# Substitutions in an antibody Fv against TsaE

The starting design is an antibody Fv modelled against the tRNA threonylcarbamoyladenosine biosynthesis protein TsaE. All structures and binding changes here are computed, and none has been checked by measurement.

Target: MKIYTYSEEETKILGKIIGEFIKSEGIKVVALYGEMGAGKTVLTKGIASAFGIDEKNIASSSFVIISHYPEHNFYHIDLYRIENITKEDMDLWDYFESGVCVIEWAEKLSELPEKTLKITIDLASENSRIFNLEF

Starting design: VH: QVQLVQSGAEVKKPGASVKVSCKASGYTFTDSSINWMRQAPGQGLEWMGWIDNNSNIKKYADKFQGRVTFTLDTSISTAYMELSRLRSDDTAVYYCARLDFELEPIDYWGQGTLVTVSS VL: DVVMTQSPLSLPVTLGQPASISCRSSQSLLDKNGNTYLHWYLQKPGQSPQLLIYKVSNRFSGVPDRFSGSGSGTDFTLKISRVEAEDVGVYYCMQTGHSSDTFGQGTKLEIK

Structure prediction before any mutation:
């Protein structure tokens, strides 16, 4: 399924809709794919907002790999700084079982749980994005 | 104030293992990672890898993959580095150092641990 | 791995005179947030390394203002406006902008 947005605000709104969808469907893992500047963190802020998390608490820091929001049992995972990770190199599977995980730079992972929402983000123009959702 | 205190010097034979401890104080241990470096006598600094104190995620430099293991005991704010199958060219001062997630550089270093490997 | 190349490797300097150390990376050190992860360390004789400058130009706490860093892309410079006796040691540049961290070879600063 492909969805277009034409601003950051539209991408946050899409993120919130995705966040409500994953809550209703019991989906625990959202894997984000796309190049630098594609909008992964903006989408993550939208998804997190569906869980009542203020967007200012979602950072795009290069060195914070896992952020936990315990009131909502929500995990923001950012693999930007890491290369070629296997399941054995990280205990990510424990997080996948513990709560909702949104993973930026998911292309760094060799495998994911079967019940994963995969979102590929491409640039359509300077201000527009294409979101390809696969479940 | 931030302080990293390492275990004392060690003398090992080739083929043995060594485990160096790094006890942190003066900050929230899980808001950081611990990086391990070494310095052979008269040589430059060499990065060995890091461990994220929050997630327990590790990265080993390729040169040490398969011989080095990083572990944590977060209850006592302590990181460990174990190097196995020691060779004479592993003789070095081993350092732990903190990367603070807010500032993002490696900012504070332990005092170093001399490991001597001799036959 | 990103190769970090320092020059000069040996730097004799007269007290009170300026000093300059160059560091070049084999790849860009710029990240997604606009930060450039190039840092400078001093290792004084018999001591652990200490942070001087982080992310190109930020002086670490307690570092005298005679130390400054500059550069962009792959070319970086550490400057000491007036060398003092306590500045003797080996200076390292370091990058943390990639999956593996790497150091330059070191520049030994000595007083003539």

Binder residues carry H: (heavy chain) or L: (light chain), and target residues have no prefix. Numbering is sequential along each chain.

CDR-H2 lies against the target's Ile65, Ile66 and Ile82, while CDR-H3 and L:Tyr37 gather around Phe63. The rest of the CDR-L1 contact is largely polar, involving Ser60, Ser62, Asp78 and Tyr80, and CDR-L3 reaches Glu83. This design is the first running best, and a substitution is carried forward only if it improves the prediction.

## H:Ser55 to threonine

Threonine in place of H:Ser55 gives predicted binding on par with the running best. Both small CDR-H2 side chains rest against Ile66, and the modelled loss of some contacts elsewhere has no evident cost.

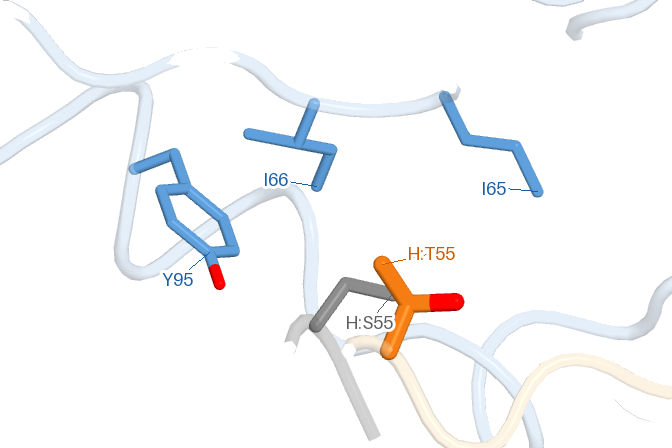
Threonine (orange) in place of H:Ser55 (gray), with target Ile65, Ile66 and Tyr95 (blue). In every panel, a dashed line is a polar contact in that particular model; only those that persist from model to model count as bonds in the text.

## H:Phe101 to leucine

The mutant with leucine in place of H:Phe101 is expected to bind less avidly than the running best. Leucine still meets Phe63 and Val64 from CDR-H3, but the broader aromatic ring probably covers them better.

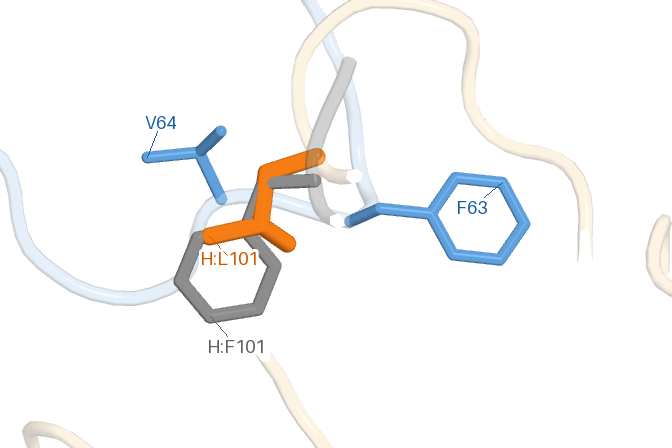
Leucine in place of H:Phe101, with Phe63 and Val64.

## H:Trp50 to threonine

For threonine in place of H:Trp50, computed affinity shows a large decline. The CDR-H2 tryptophan lies against Ile65 and Ile82, a hydrophobic surface that threonine is probably too small to span. The mutant cannot be placed reliably, so its contacts are unknown.

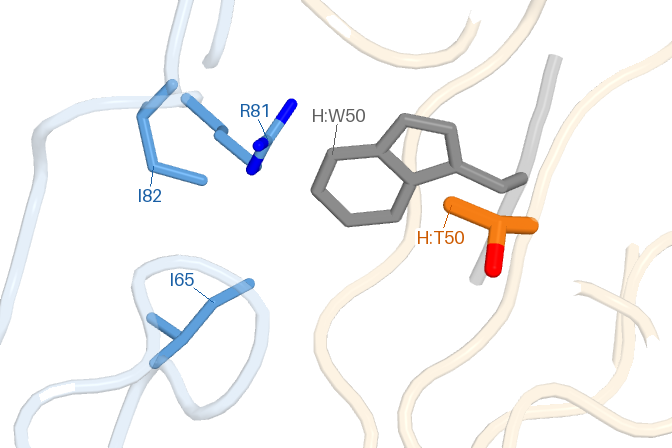
Threonine in place of H:Trp50, with Ile65, Arg81 and Ile82.

## L:Lys32 to asparagine

Should the binder carry asparagine in place of L:Lys32, its predicted affinity falls. This CDR-L1 lysine forms a salt bridge with Asp78, lies along Met36 and Tyr80, and hydrogen-bonds to the Ser60 backbone. The mutant's placement is uncertain, but losing both reach and charge is a plausible cause.

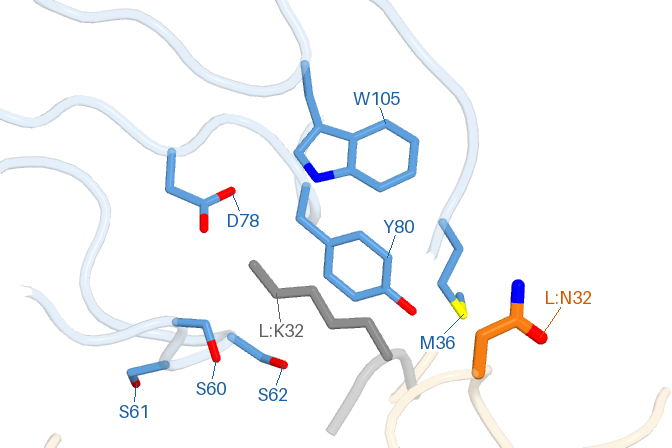
Asparagine in place of L:Lys32, laid onto the earlier design's pose, with Met36, Ser60, Asp78 and Tyr80.

## H:Asp52 to glutamate

According to the prediction, the mutant with glutamate in place of H:Asp52 binds worse than the running best. This CDR-H2 residue stays against Ile65 and gains a hydrogen bond to its backbone, while L:Asn33 loses one to Ser60. The longer acid may fit awkwardly despite its new bond.

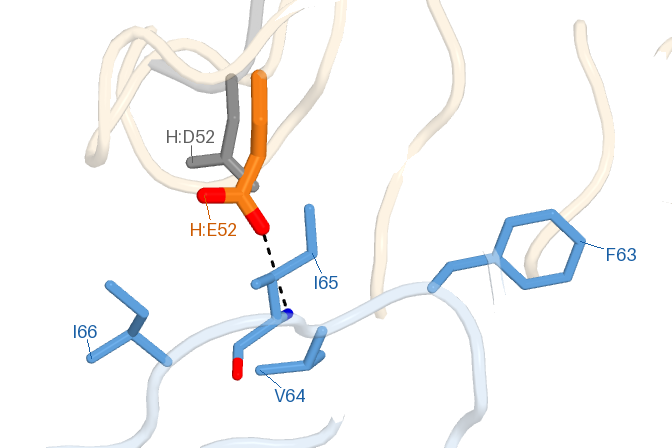
Glutamate in place of H:Asp52, with Val64, Ile65 and Ile66.

## H:Ser55 to tyrosine

Tyrosine in place of H:Ser55 leaves modelled binding level with the running best. The ring keeps Ile66 and reaches Tyr95, and CDR-L3 gains contacts. However, H:Asp52 leaves Ile65, and H:Asn54 and L:Asp31 lose hydrogen bonds, so gains and losses may cancel.

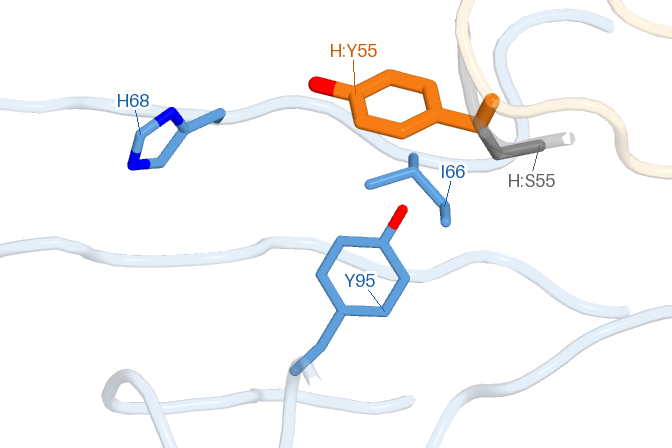
Tyrosine in place of H:Ser55, with Ile66, His68 and Tyr95.

## L:Asp31 to tyrosine

With tyrosine in place of L:Asp31, the binder is expected to hold the target less tightly. The CDR-L1 aspartate hydrogen-bonds to Ser62 and touches Tyr80. A bulky ring may not fit there, though no dependable model of this complex shows what happens.

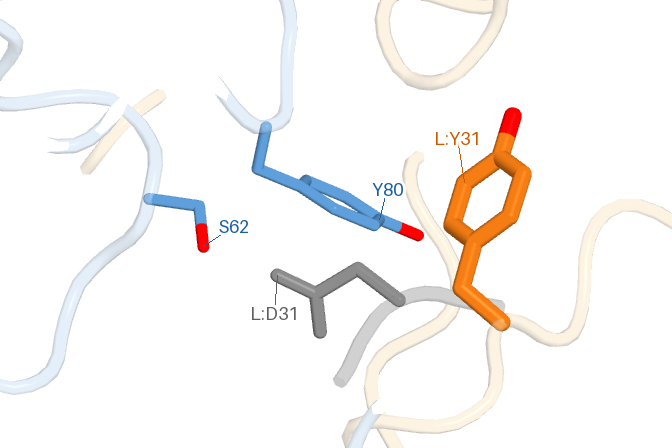
Tyrosine in place of L:Asp31, with Ser62 and Tyr80.

## H:Asp52 to isoleucine

For isoleucine in place of H:Asp52, computed affinity shows no departure from the running best. Packing against Ile65 persists, although other residues lose contacts with Ile66 and Ser62. Taken with glutamate, this suggests that length matters more here than charge.

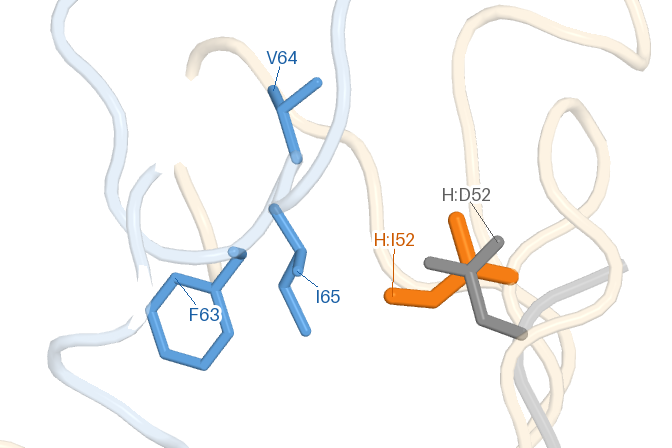
Isoleucine in place of H:Asp52, with Phe63, Val64 and Ile65.

## L:Tyr37 to methionine

Should the binder carry methionine in place of L:Tyr37, its predicted affinity rises, and this mutant becomes the running best. Both CDR-L1 side chains touch Phe63, and L:Asn33 loses a hydrogen bond to Ser60, so the contacts do not explain the gain. Flexible methionine may simply fit the ring better.

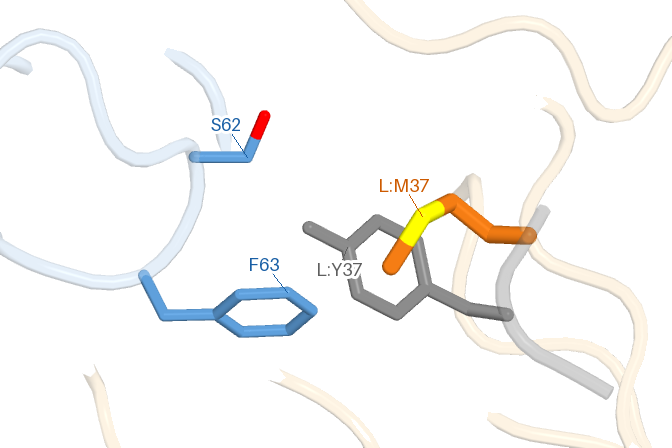
Methionine in place of L:Tyr37, with Ser62 and Phe63.

## H:Ser55 to threonine, with L:Met37 present

According to the prediction, threonine in place of H:Ser55 makes no difference to binding in this background. The Ile66 contact remains, while H:Trp50 loses touch with Ile82. Serine stays.

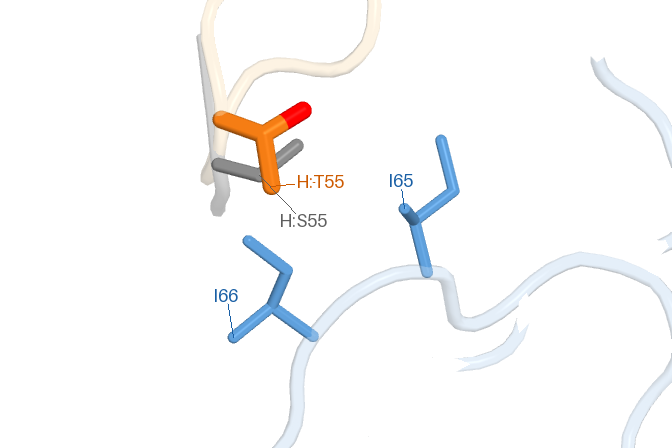
Threonine in place of H:Ser55, with Ile65 and Ile66.

## H:Pro105 to valine

Valine in place of H:Pro105 gives computed binding on par with the running best. Neither CDR-H3 residue touches the target consistently, which may explain the tolerance, although L:Thr96 loses contact with Phe63.

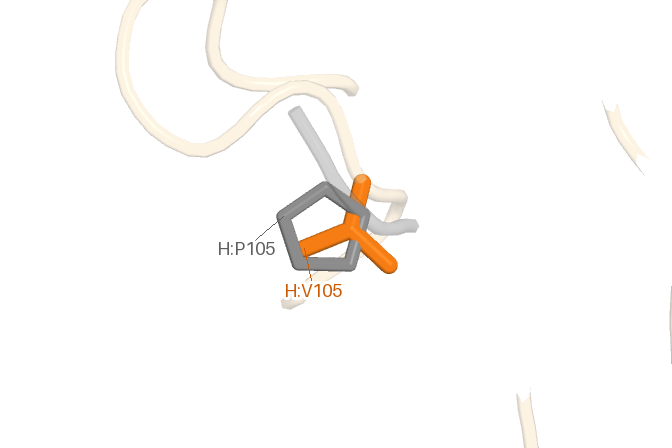
Valine in place of H:Pro105, with no target residue near enough to draw.

## L:Lys32 to tryptophan

The mutant with tryptophan in place of L:Lys32 is expected to bind far less avidly than the running best. Lysine threads past Met36, Ser62 and Tyr80 to Asp78. A rigid, neutral indole cannot make that salt bridge and may crowd the site, though its position is unresolved.

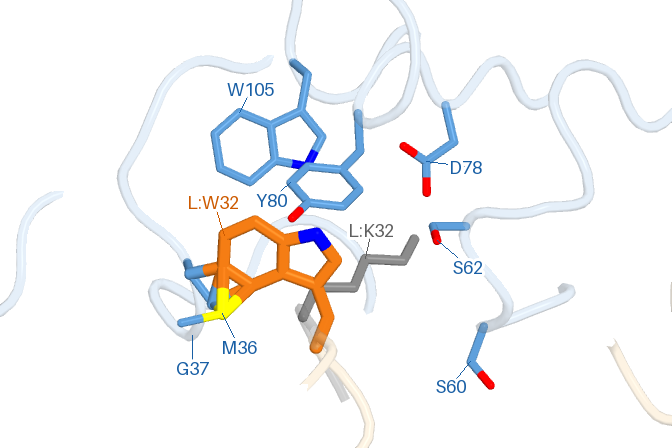
Tryptophan in place of L:Lys32, with Met36, Ser62, Asp78 and Tyr80.

## L:Asp101 to phenylalanine

For phenylalanine in place of L:Asp101, computed affinity improves, making this the running best. The CDR-L3 residue trades a salt bridge with Arg81 for packing against Phe63. Meanwhile, L:Thr96 leaves Phe63 and hydrogen-bonds through its backbone to Arg81, which H:Trp50 no longer touches. Covering the target's aromatic ring appears to be worth more than the ion pair.

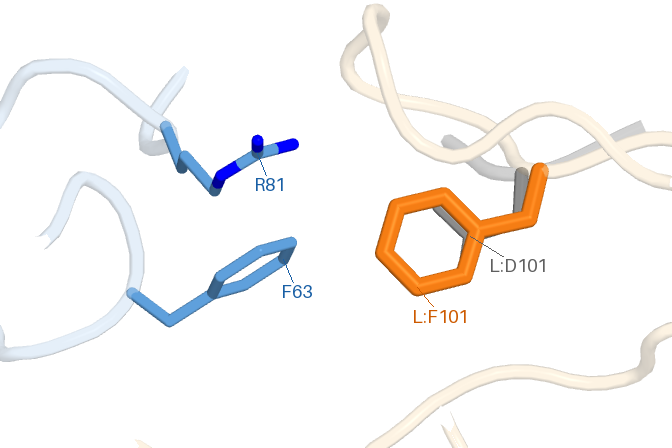
Phenylalanine in place of L:Asp101, with Phe63 and Arg81.

## H:Ser55 to threonine, with L:Phe101 present

Should this binder carry threonine in place of H:Ser55, its predicted affinity holds steady. The extra methyl group finds no partner beyond Ile66, and serine again stays.

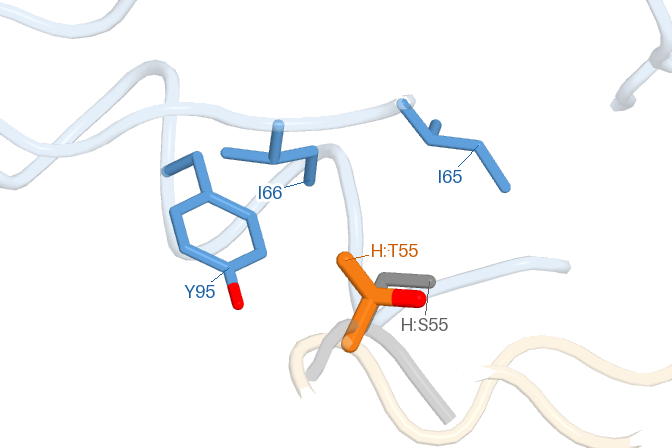
Threonine in place of H:Ser55, with Ile65, Ile66 and Tyr95.

## L:Met37 to glutamine

According to the prediction, the mutant with glutamine in place of L:Met37 binds no differently from the running best. Glutamine also lies against Phe63, and L:Thr96 returns to that ring, while H:Glu104 loses contacts with Ser61 and Ser62. A flexible chain of this length seems sufficient even with a polar tip.

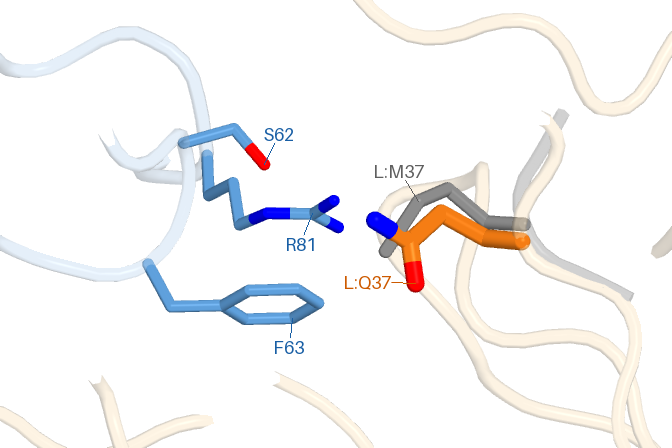
Glutamine in place of L:Met37, with Ser62, Phe63 and Arg81.

## H:Ser55 to threonine, H:Pro105 to valine, L:His98 to glutamine and L:Ser100 to glutamate

This mutant combines threonine in place of H:Ser55, valine in place of H:Pro105, glutamine in place of L:His98 and glutamate in place of L:Ser100. It is predicted to bind more tightly than the running best and replaces it.

H:Thr55 keeps the Ile66 contact, and L:Gln98 in CDR-L3 only grazes Arg81, as histidine does. The other two positions have no consistent target contact before or after. Elsewhere, H:Glu104 gains a hydrogen bond to Ser62 and L:Asp31 settles against Tyr80, suggesting an indirect adjustment of the loops. No single substitution can take the credit.

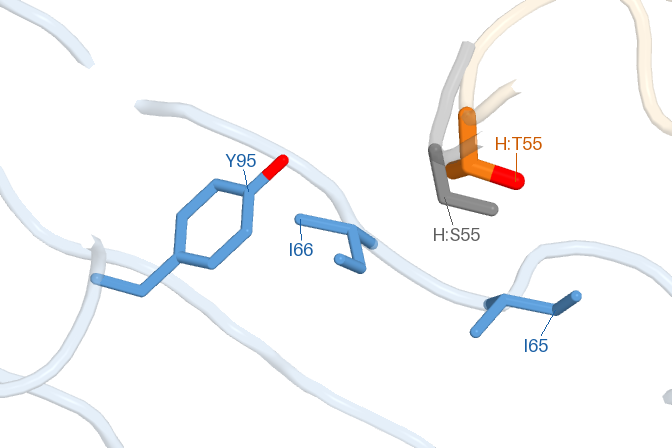
Threonine in place of H:Ser55, with Ile65, Ile66 and Tyr95.

## L:Lys32 to tyrosine

With tyrosine in place of L:Lys32, the mutant is expected to bind less avidly than the running best. Tyrosine keeps the packing partners, reaches Trp105, and hydrogen-bonds to Asp78 and the backbones of Ser60 and Ser62. Yet the salt bridge disappears, along with hydrogen bonds from H:Phe101 to Ser61 and from H:Glu104 to Ser62. Wider contact apparently cannot repay those losses.

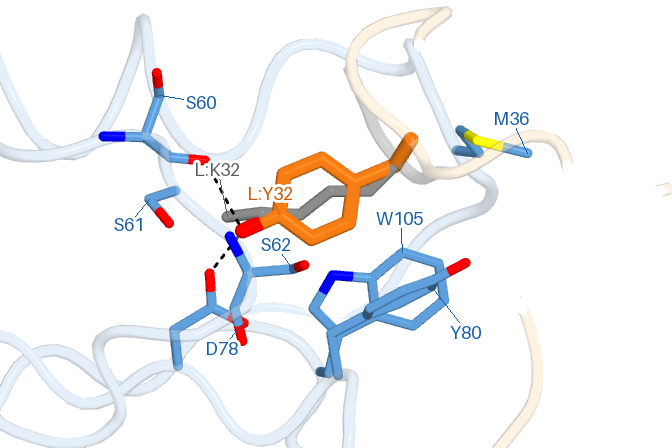
Tyrosine in place of L:Lys32, with Met36, Ser62, Asp78, Tyr80 and Trp105.

## The final design and what TsaE favors

The overall best design carries H:Thr55, H:Val105, L:Met37, L:Gln98, L:Glu100 and L:Phe101. It is predicted to bind far better than the starting design, and its interface is modelled with confidence.

Final design: VH: QVQLVQSGAEVKKPGASVKVSCKASGYTFTDSSINWMRQAPGQGLEWMGWIDNNTNIKKYADKFQGRVTFTLDTSISTAYMELSRLRSDDTAVYYCARLDFELEVIDYWGQGTLVTVSS VL: DVVMTQSPLSLPVTLGQPASISCRSSQSLLDKNGNTMLHWYLQKPGQSPQLLIYKVSNRFSGVPDRFSGSGSGTDFTLKISRVEAEDVGVYYCMQTGQSEFTFGQGTKLEIK

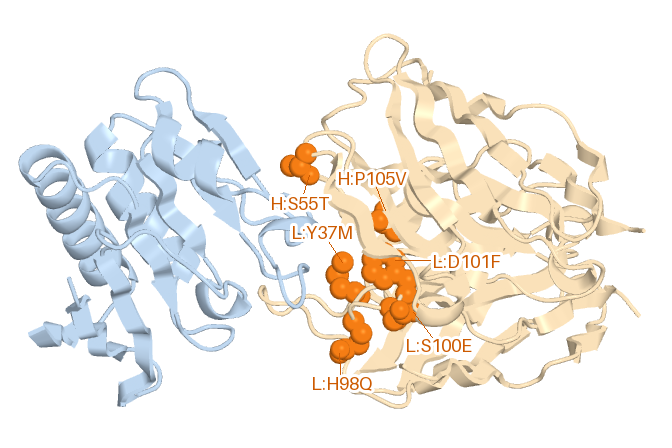
The final complex, with the target pale blue, the binder pale orange and side chains that differ from the start as orange spheres.

The predictions favor surrounding the target's Phe63 with H:Leu99, aromatic rings at H:Phe101 and L:Phe101, and a flexible side chain such as L:Met37. They also favor the large H:Trp50 against Ile65. At the polar patch, they prefer the slender, positive L:Lys32 paired with Asp78 and the small L:Asp31 beside Ser62. H:Glu104 hydrogen-bonds to Ser61 and Ser62, although alternatives there are untested.

Position H:55 tolerates serine, threonine or tyrosine, and H:52 accepts aspartate or isoleucine. The predictions argue against shrinking H:Trp50 or H:Phe101, lengthening the acid at H:Asp52, putting a bulky ring in place of L:Asp31, or giving up the charge of L:Lys32, even for a residue that touches more of the target.